Mutations in a minibinder designed against dystrophin

Target, dystrophin from the fish group Clupeocephala (possibly a single domain): DLRGARRRKALAIAPQWYQYRRKTDDLLQWLDDIERSVAELPDPAEEQRVKEIGSEFDEKSEDLKEVQGLAKELSDAGATSLVQPRLLQLNTRWQEVEAKFTPYRRQSVSSLCPVPICPVPTCPVSTRVGFNSM

Starting binder, 87 residues: NSPNAFMLAMLSVVADILEDNPKLLKMTKKIMKVVGEKDKAGSNDTTETIALLKDLIKATKKAPPSDDVKDAEPLAPFILDIAETVQ

Co-folded model of the target and the binder:
Amino acid sequence: DLRGARRRKALAIAPQWYQYRRKTDDLLQWLDDIERSVAELPDPAEEQRVKEIGSEFDEKSEDLKEVQGLAKELSDAGATSLVQPRLLQLNTRWQEVEAKFTPYRRQSVSSLCPVPICPVPTCPVSTRVGFNSM
Amino acid sequence: NSPNAFMLAMLSVVADILEDNPKLLKMTKKIMKVVGEKDKAGSNDTTETIALLKDLIKATKKAPPSDDVKDAEPLAPFILDIAETVQ
């Protein structure tokens, strides 16, 4: 009946909230830990260590997606104002920490060859003159 | 869709579950009144709500066992966690 449905819905929301809070706390802790690991990297960093840290980001990005899904379900159940401050904190910290790692990931995959840059020759002789000209 | 509105919704479920338990129902309705007043005022102060929820949890554990008491038992701690998070 309708009473049973309301009871089941309320009881289902509670574990989603606890799961959301636990997973966000775990991710924030992991972000603090991995930030320290990135800060300890030498310049240039060892390729294997960069690969290991990158794999951790990839793995934890799936946990982040799961947390965002829980936040949506809790918001749909009326708990938007409860989940949004924590979600904003988590997303902000994620972006902040990921940005500190990004240069090491680019250094690892890039075999950069500087592109020689030549001035545009088509010279006019004008001077450049630019003169003014004009 | 304030935190107080969400807590009121959950408290109304507790009240429905406990409709045949006069002591626990009275306690639940008192909490709903306090939360409703805070919601109307736009206040996130949950100090009194937290204290009353702790009283309800304690009374629920002392209540004679019944299916209604068992069904309601996990909801008050959940609402308490929400109130503490808002604090």

The site is almost entirely helical. One target helix runs from a basic patch (R3, R6, R7) through a nonpolar stretch (A10, L11, I13, A14, P15) to W17, Y18 and R21. Beside it lie target A77, the loop residue G78, A79, S81, L82 and R86. The binder engages this surface mainly with helices 1 and 4. Nothing here was measured: all structures and binding effects are computed. Each candidate is compared with the template, meaning the best design up to that point, and mutations always refer to the binder.

(1) The F6L/D68F variant is predicted to bind far more weakly than the template. In helix 1, binder F6 lies across target G78, A79 and L82, whereas leucine reaches only A79. Binder N1 and P3 also lose their hold around target S81. Position 68, in helix 4, only grazes target R7 with either side chain. Losing a flat ring over small residues is a plausible cause, but the mutations are not separated. Neither is kept.

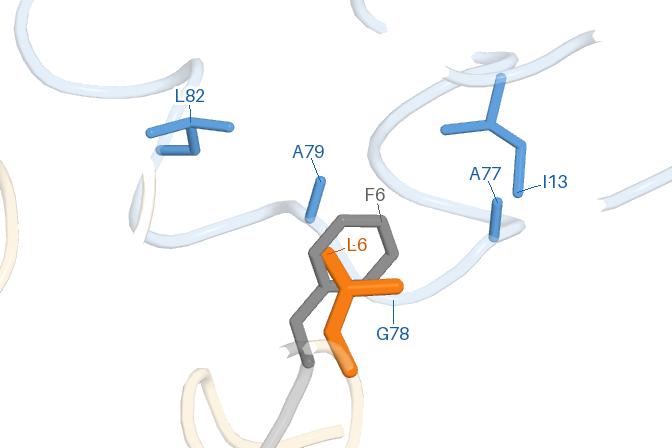
F6L near target G78, A79 and L82, with the old side chain in gray, the new one in orange and target residues in blue. These views use one predicted model apiece and draw its polar contacts as dashes; the discussion ignores those that don't recur across predictions.

(2) In the P3I/L75Y variant, the modelled association is far weaker than in the template. Binder P3, early in helix 1, had rested on target S81 and L82, and binder L75, in helix 4, on target A10 and L11. The variant has no reliable docking position, so its contacts cannot be read. Tyrosine may be too bulky here, although P3I could also be responsible. The template stays.

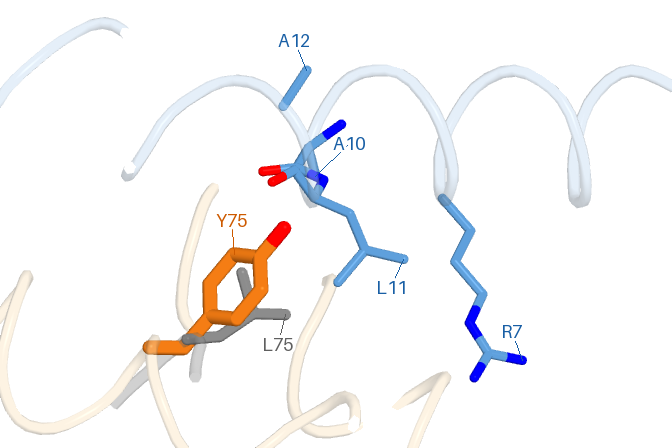
L75Y near target R7, A10 and L11.

(3) Introducing M10F/D81E leaves predicted affinity about unchanged. Phenylalanine in helix 1 keeps methionine's contact with target A10 and adds I13, while binder L75 and F78 lose target A10 and I13, respectively. In helix 4, glutamate preserves aspartate's salt bridge to target R21 and packing on Y18, but not its hydrogen bond to W17. Packing seems redistributed rather than improved, and the pair is not adopted.

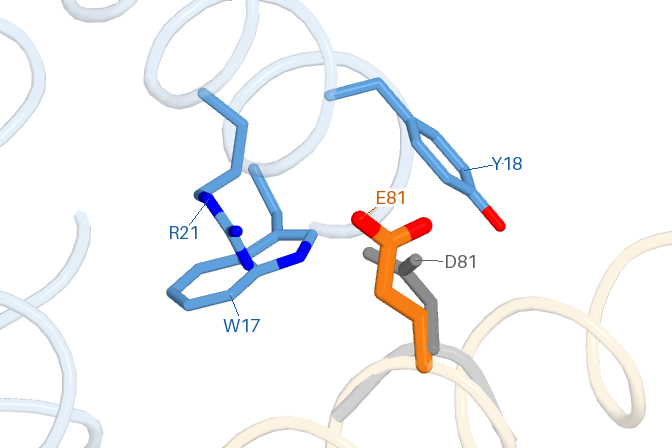
D81E near target W17, Y18 and R21.

(4) For E19D/D71V, the prediction is little or no change. Binder E19, in the loop after helix 1, forms a salt bridge with target R3 that the shorter aspartate does not sustain. In helix 4, D71 skims target R7 and L11, and valine skims only L11. Both positions appear peripheral in this template, which is retained.

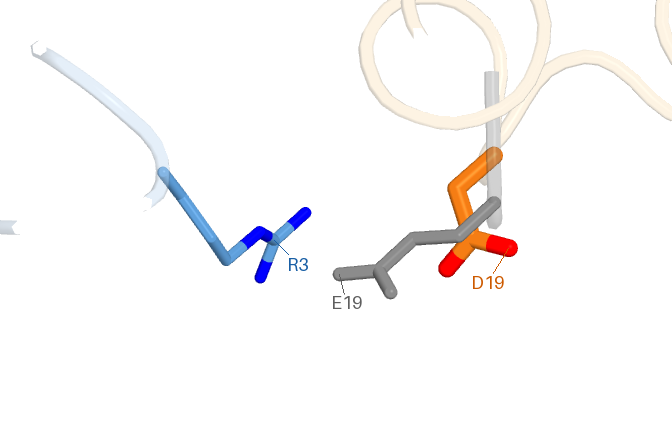
E19D near target R3.

(5) The I17F variant is expected to bind more strongly than the template. Both side chains pack from helix 1 against target R7, and the adjacent binder D16 trades its salt bridge with target R6 for bridges with R3 and R7. An aromatic ring can stack favorably on arginine, but the contacts do not show whether this or the rearranged charges accounts for the gain. I17F enters the template.

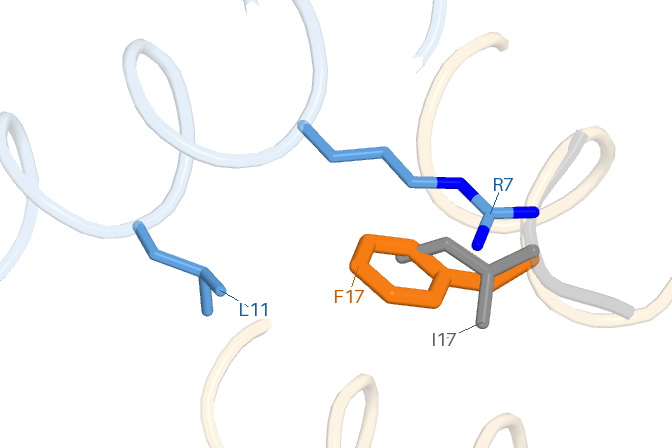
I17F near target R7 and L11.

(6) In the F17I/P74F variant, computed binding is stronger than in the template. The restored binder I17 still contacts target R7. In helix 4, proline touched only target L11, whereas phenylalanine extends to A14 and P15. Binder D71 now pairs with target R7, and binder D16 returns to target R6. The variant differs from the starting design only by P74F, so that mutation explains its advantage over the start, perhaps through a larger nonpolar side chain or a helix relieved of proline. It becomes the template, with P74F kept and I17F reversed.

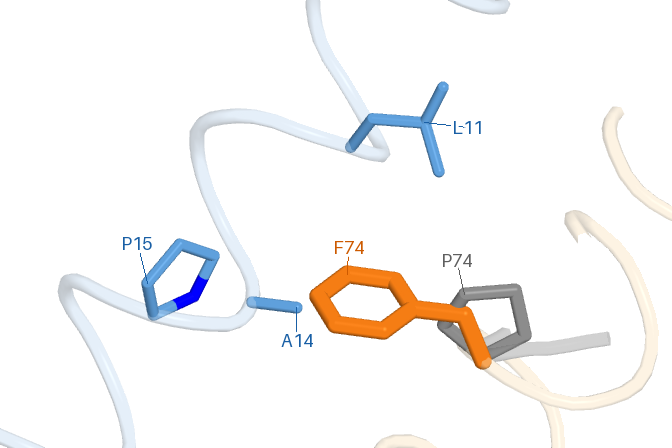
P74F near target L11, A14 and P15.

(7) Introducing F78V lowers predicted affinity. Binder F78, in helix 4, packs against target A14 and W17 and has a backbone hydrogen bond with Y18. Valine touches A14 and Y18 but loses both W17 and that bond, and binder F74 slips off target P15. A small branched side chain probably cannot replace the ring beside the tryptophan. F78 is retained.

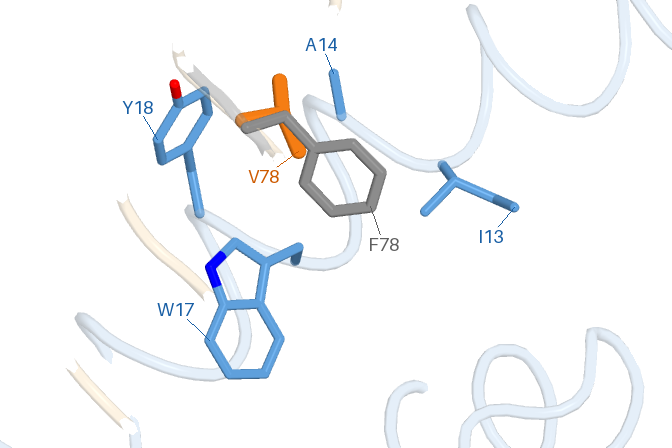
F78V near target I13, A14, W17 and Y18.

(8) For V13L, the prediction is weaker binding. Binder V13, in helix 1, sits against target R6 and A10, while leucine contacts R6 and R7. Binder M10 also loses target A10, and binder S12 its hydrogen bond to target R6. The longer side chain may fit poorly where the helices approach closely, disturbing its neighbors. V13 stays.

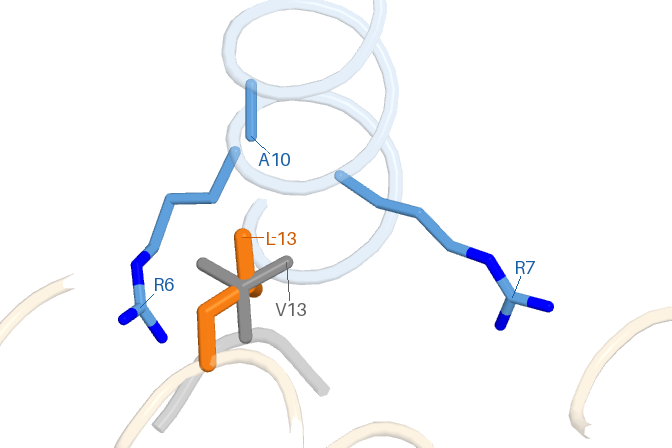
V13L near target R6, R7 and A10.

(9) The F6Y variant should, by prediction, bind on par with the template. Tyrosine covers target G78, A79 and L82 just as phenylalanine does. Binder S2 gains a backbone hydrogen bond with target S81, and binder V13 loses target A10. The ring appears to be the useful feature, with no net benefit from the hydroxyl. The mutation is not carried forward.

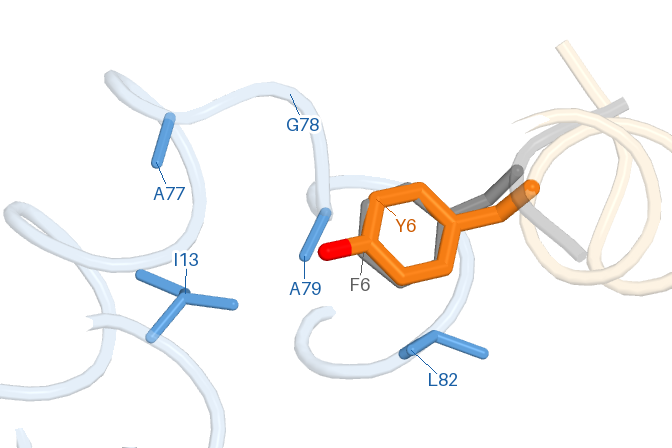
F6Y near target G78, A79 and L82.

(10) In the E19P variant, modelled binding is about as strong as in the template. Proline removes the loop's salt bridge to target R3 and makes no lasting contact of its own. Together with candidate 4, this suggests that the bridge contributes little, as is common for ion pairs at an interface edge. E19 remains.

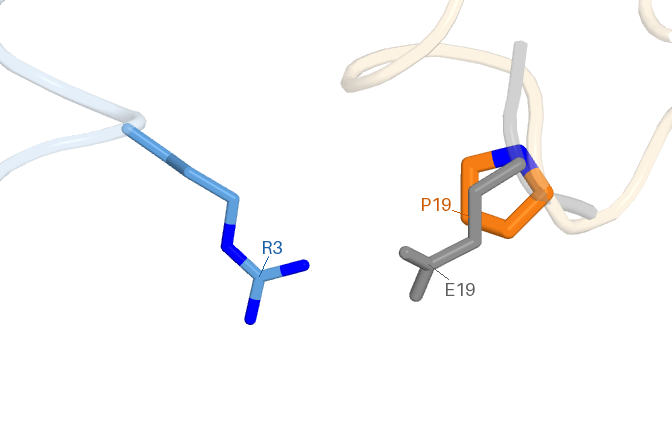
E19P near target R3.

(11) Introducing I82P sharply reduces predicted affinity. Binder I82 packs from helix 4 against target L82, and the proline variant cannot be placed on the target with confidence. Proline lacks the amide hydrogen needed within a helix, so it may distort the segment carrying binder F78, D81 and T85. It is discarded.

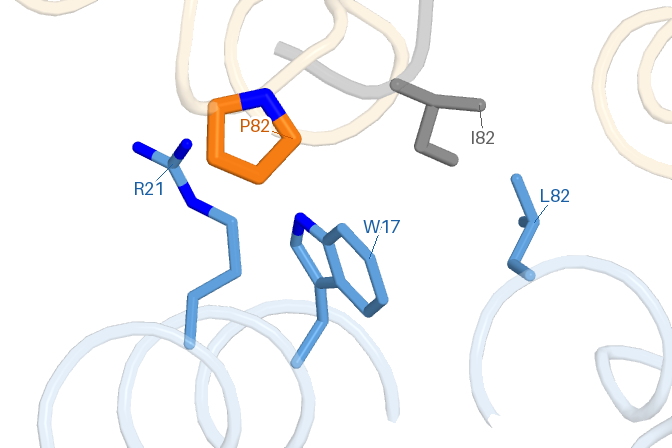
I82P, with the variant laid onto the earlier design's pose, near target W17, R21 and L82.

(12) For F74I, the prediction is essentially no change. Isoleucine keeps target L11 but gives up A14 and P15, while binder P77 gains a backbone hydrogen bond with target Y18. The ring's extra reach is therefore apparently dispensable, and the earlier benefit may come from having a sizeable hydrophobic residue in place of proline. The template keeps F74.

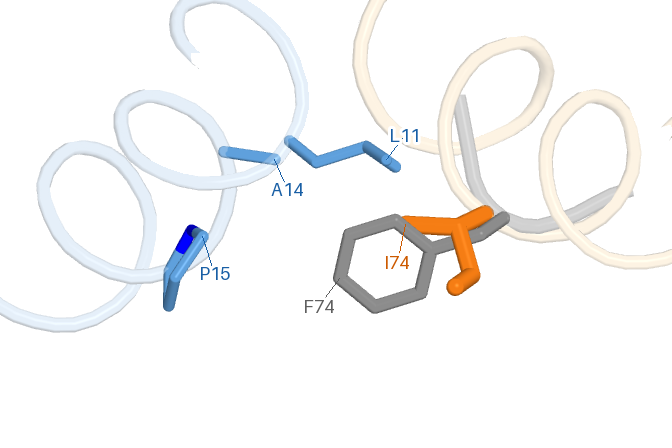
F74I near target L11, A14 and P15.

(13) The P3V/I17Y variant is predicted to bind about as well as the template. Valine preserves proline's contacts with target S81 and L82. Tyrosine keeps target R7, adds packing on R3 and hydrogen-bonds to the R3 backbone, but binder E19 and D68 lose their salt bridges to target R3 and R7. These changes may cancel, and an aromatic residue at binder position 17 evidently does not guarantee a gain. Neither mutation is kept.

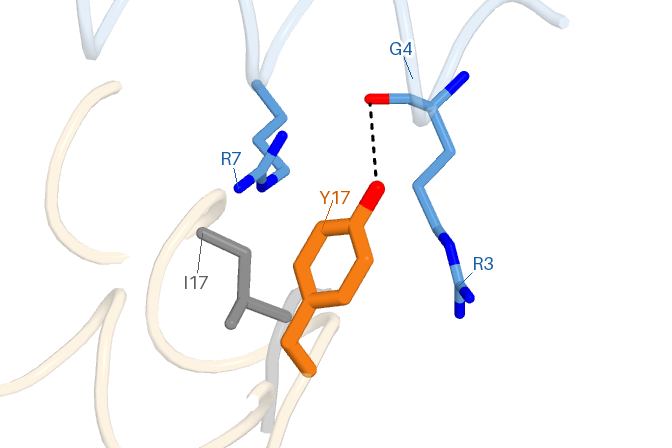
I17Y near target R3, G4 and R7.

(14) In the D81E variant, computed binding matches that of the template. As in candidate 3, glutamate retains the salt bridge to target R21 and packing on Y18 while losing the hydrogen bond to W17. With the mutation now isolated, that bond appears expendable, and either acid suits the arginine. Binder D81 stays.

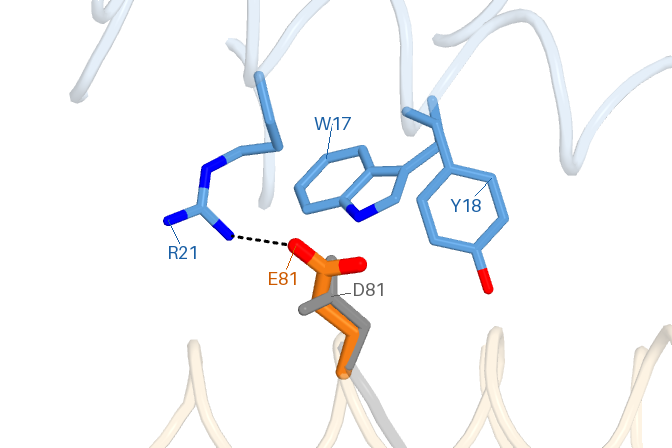
D81E near target W17, Y18 and R21.

(15) Introducing F6L/L75V greatly decreases predicted affinity. Leucine at position 6 again reaches only target A79. Valine at 75 gives up leucine's packing on target A10 and L11, merely brushing L11 and Y18, and binder F74 shifts from target L11 to Y18. The recurrence of a large loss with F6L casts suspicion on it, but both mutations shrink nonpolar contacts and neither is tested alone. The template stands.

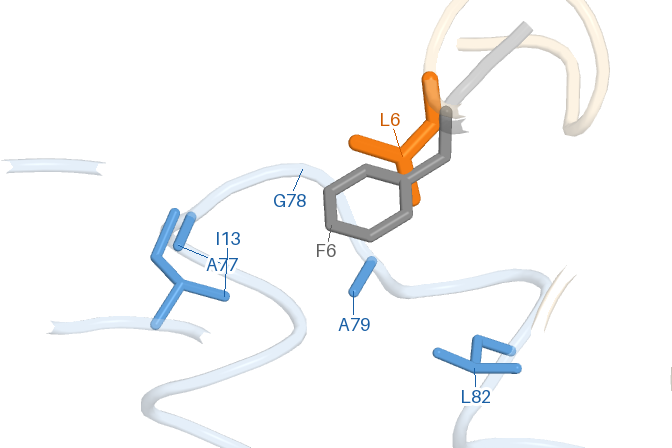
F6L near target G78, A79 and L82.

(16) For I82M, the prediction is no appreciable change. Methionine keeps isoleucine's contact with target L82 and also reaches W17. Its tolerance, in contrast to proline, suggests that the position needs a helix-compatible hydrophobic residue more than a particular shape. Binder I82 is retained.

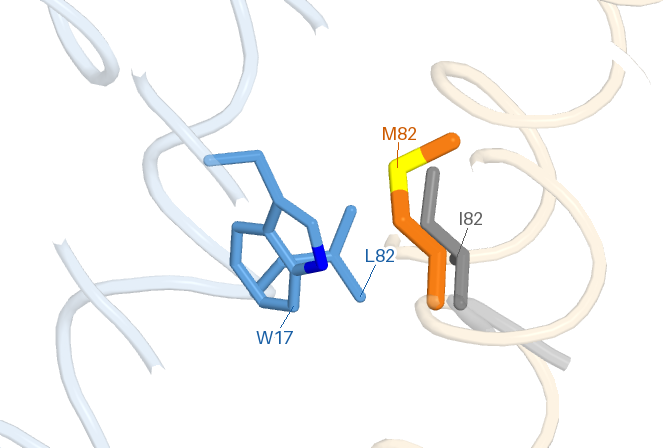
I82M near target W17 and L82.

(17) The T85F variant is expected to bind more strongly than the template. Near the end of helix 4, threonine touches only target W17, whereas phenylalanine contacts W17, R21, L82 and R86. Binder D81 also gains a backbone hydrogen bond with target R21. The ring probably fills space that threonine left open, meeting nonpolar groups and the flanking arginine side chains. T85F is adopted.

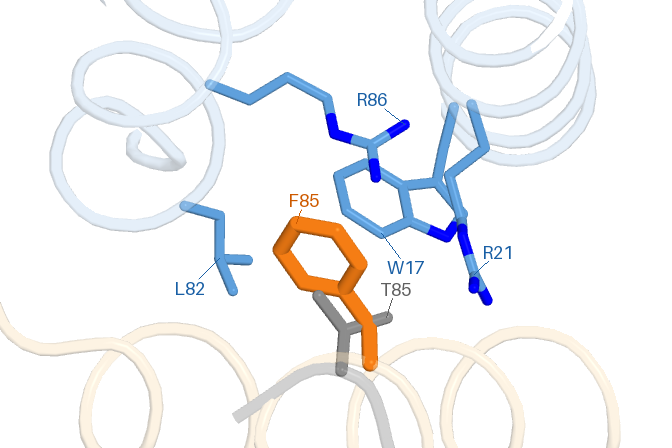
T85F near target W17, R21, L82 and R86.

The best design overall is candidate 17, which carries P74F/T85F relative to the start. Its interface is confidently modelled, and it is predicted to bind far better than the starting binder.

Final sequence: NSPNAFMLAMLSVVADILEDNPKLLKMTKKIMKVVGEKDKAGSNDTTETIALLKDLIKATKKAPPSDDVKDAEFLAPFILDIAEFVQ

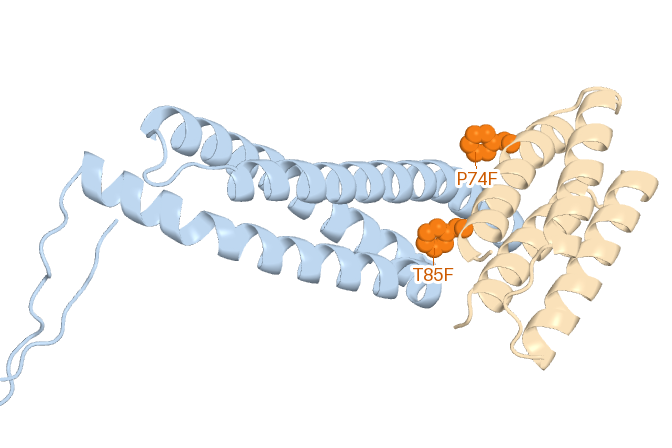
The final complex, with the target in pale blue, the binder in pale orange and side chains that differ from the start as orange spheres.

The predictions favor a binder that covers this target's nonpolar surface with well-fitted hydrophobic side chains. On helix 4, they favor phenylalanine at 78 and 85 around target W17, phenylalanine or isoleucine at 74 against target L11, and isoleucine or methionine at 82 against target L82. On helix 1, they favor phenylalanine or tyrosine at 6 over target G78, A79 and L82, and a compact valine at 13 beside target A10. Leucine is the best-supported choice at binder position 75, although its replacements appear only in paired mutations.

Acidic binder residues complement the target's arginines, but there is latitude: aspartate or glutamate serves at 81 opposite target R21, and the salt bridge from 19 is dispensable. Phenylalanine at 17 helps in the starting design but is untested alongside F74. The predictions argue against proline at 82, valine at 78 and leucine at 13, and, with less certainty about the individual cause, against leucine at 6 and tyrosine or valine at 75.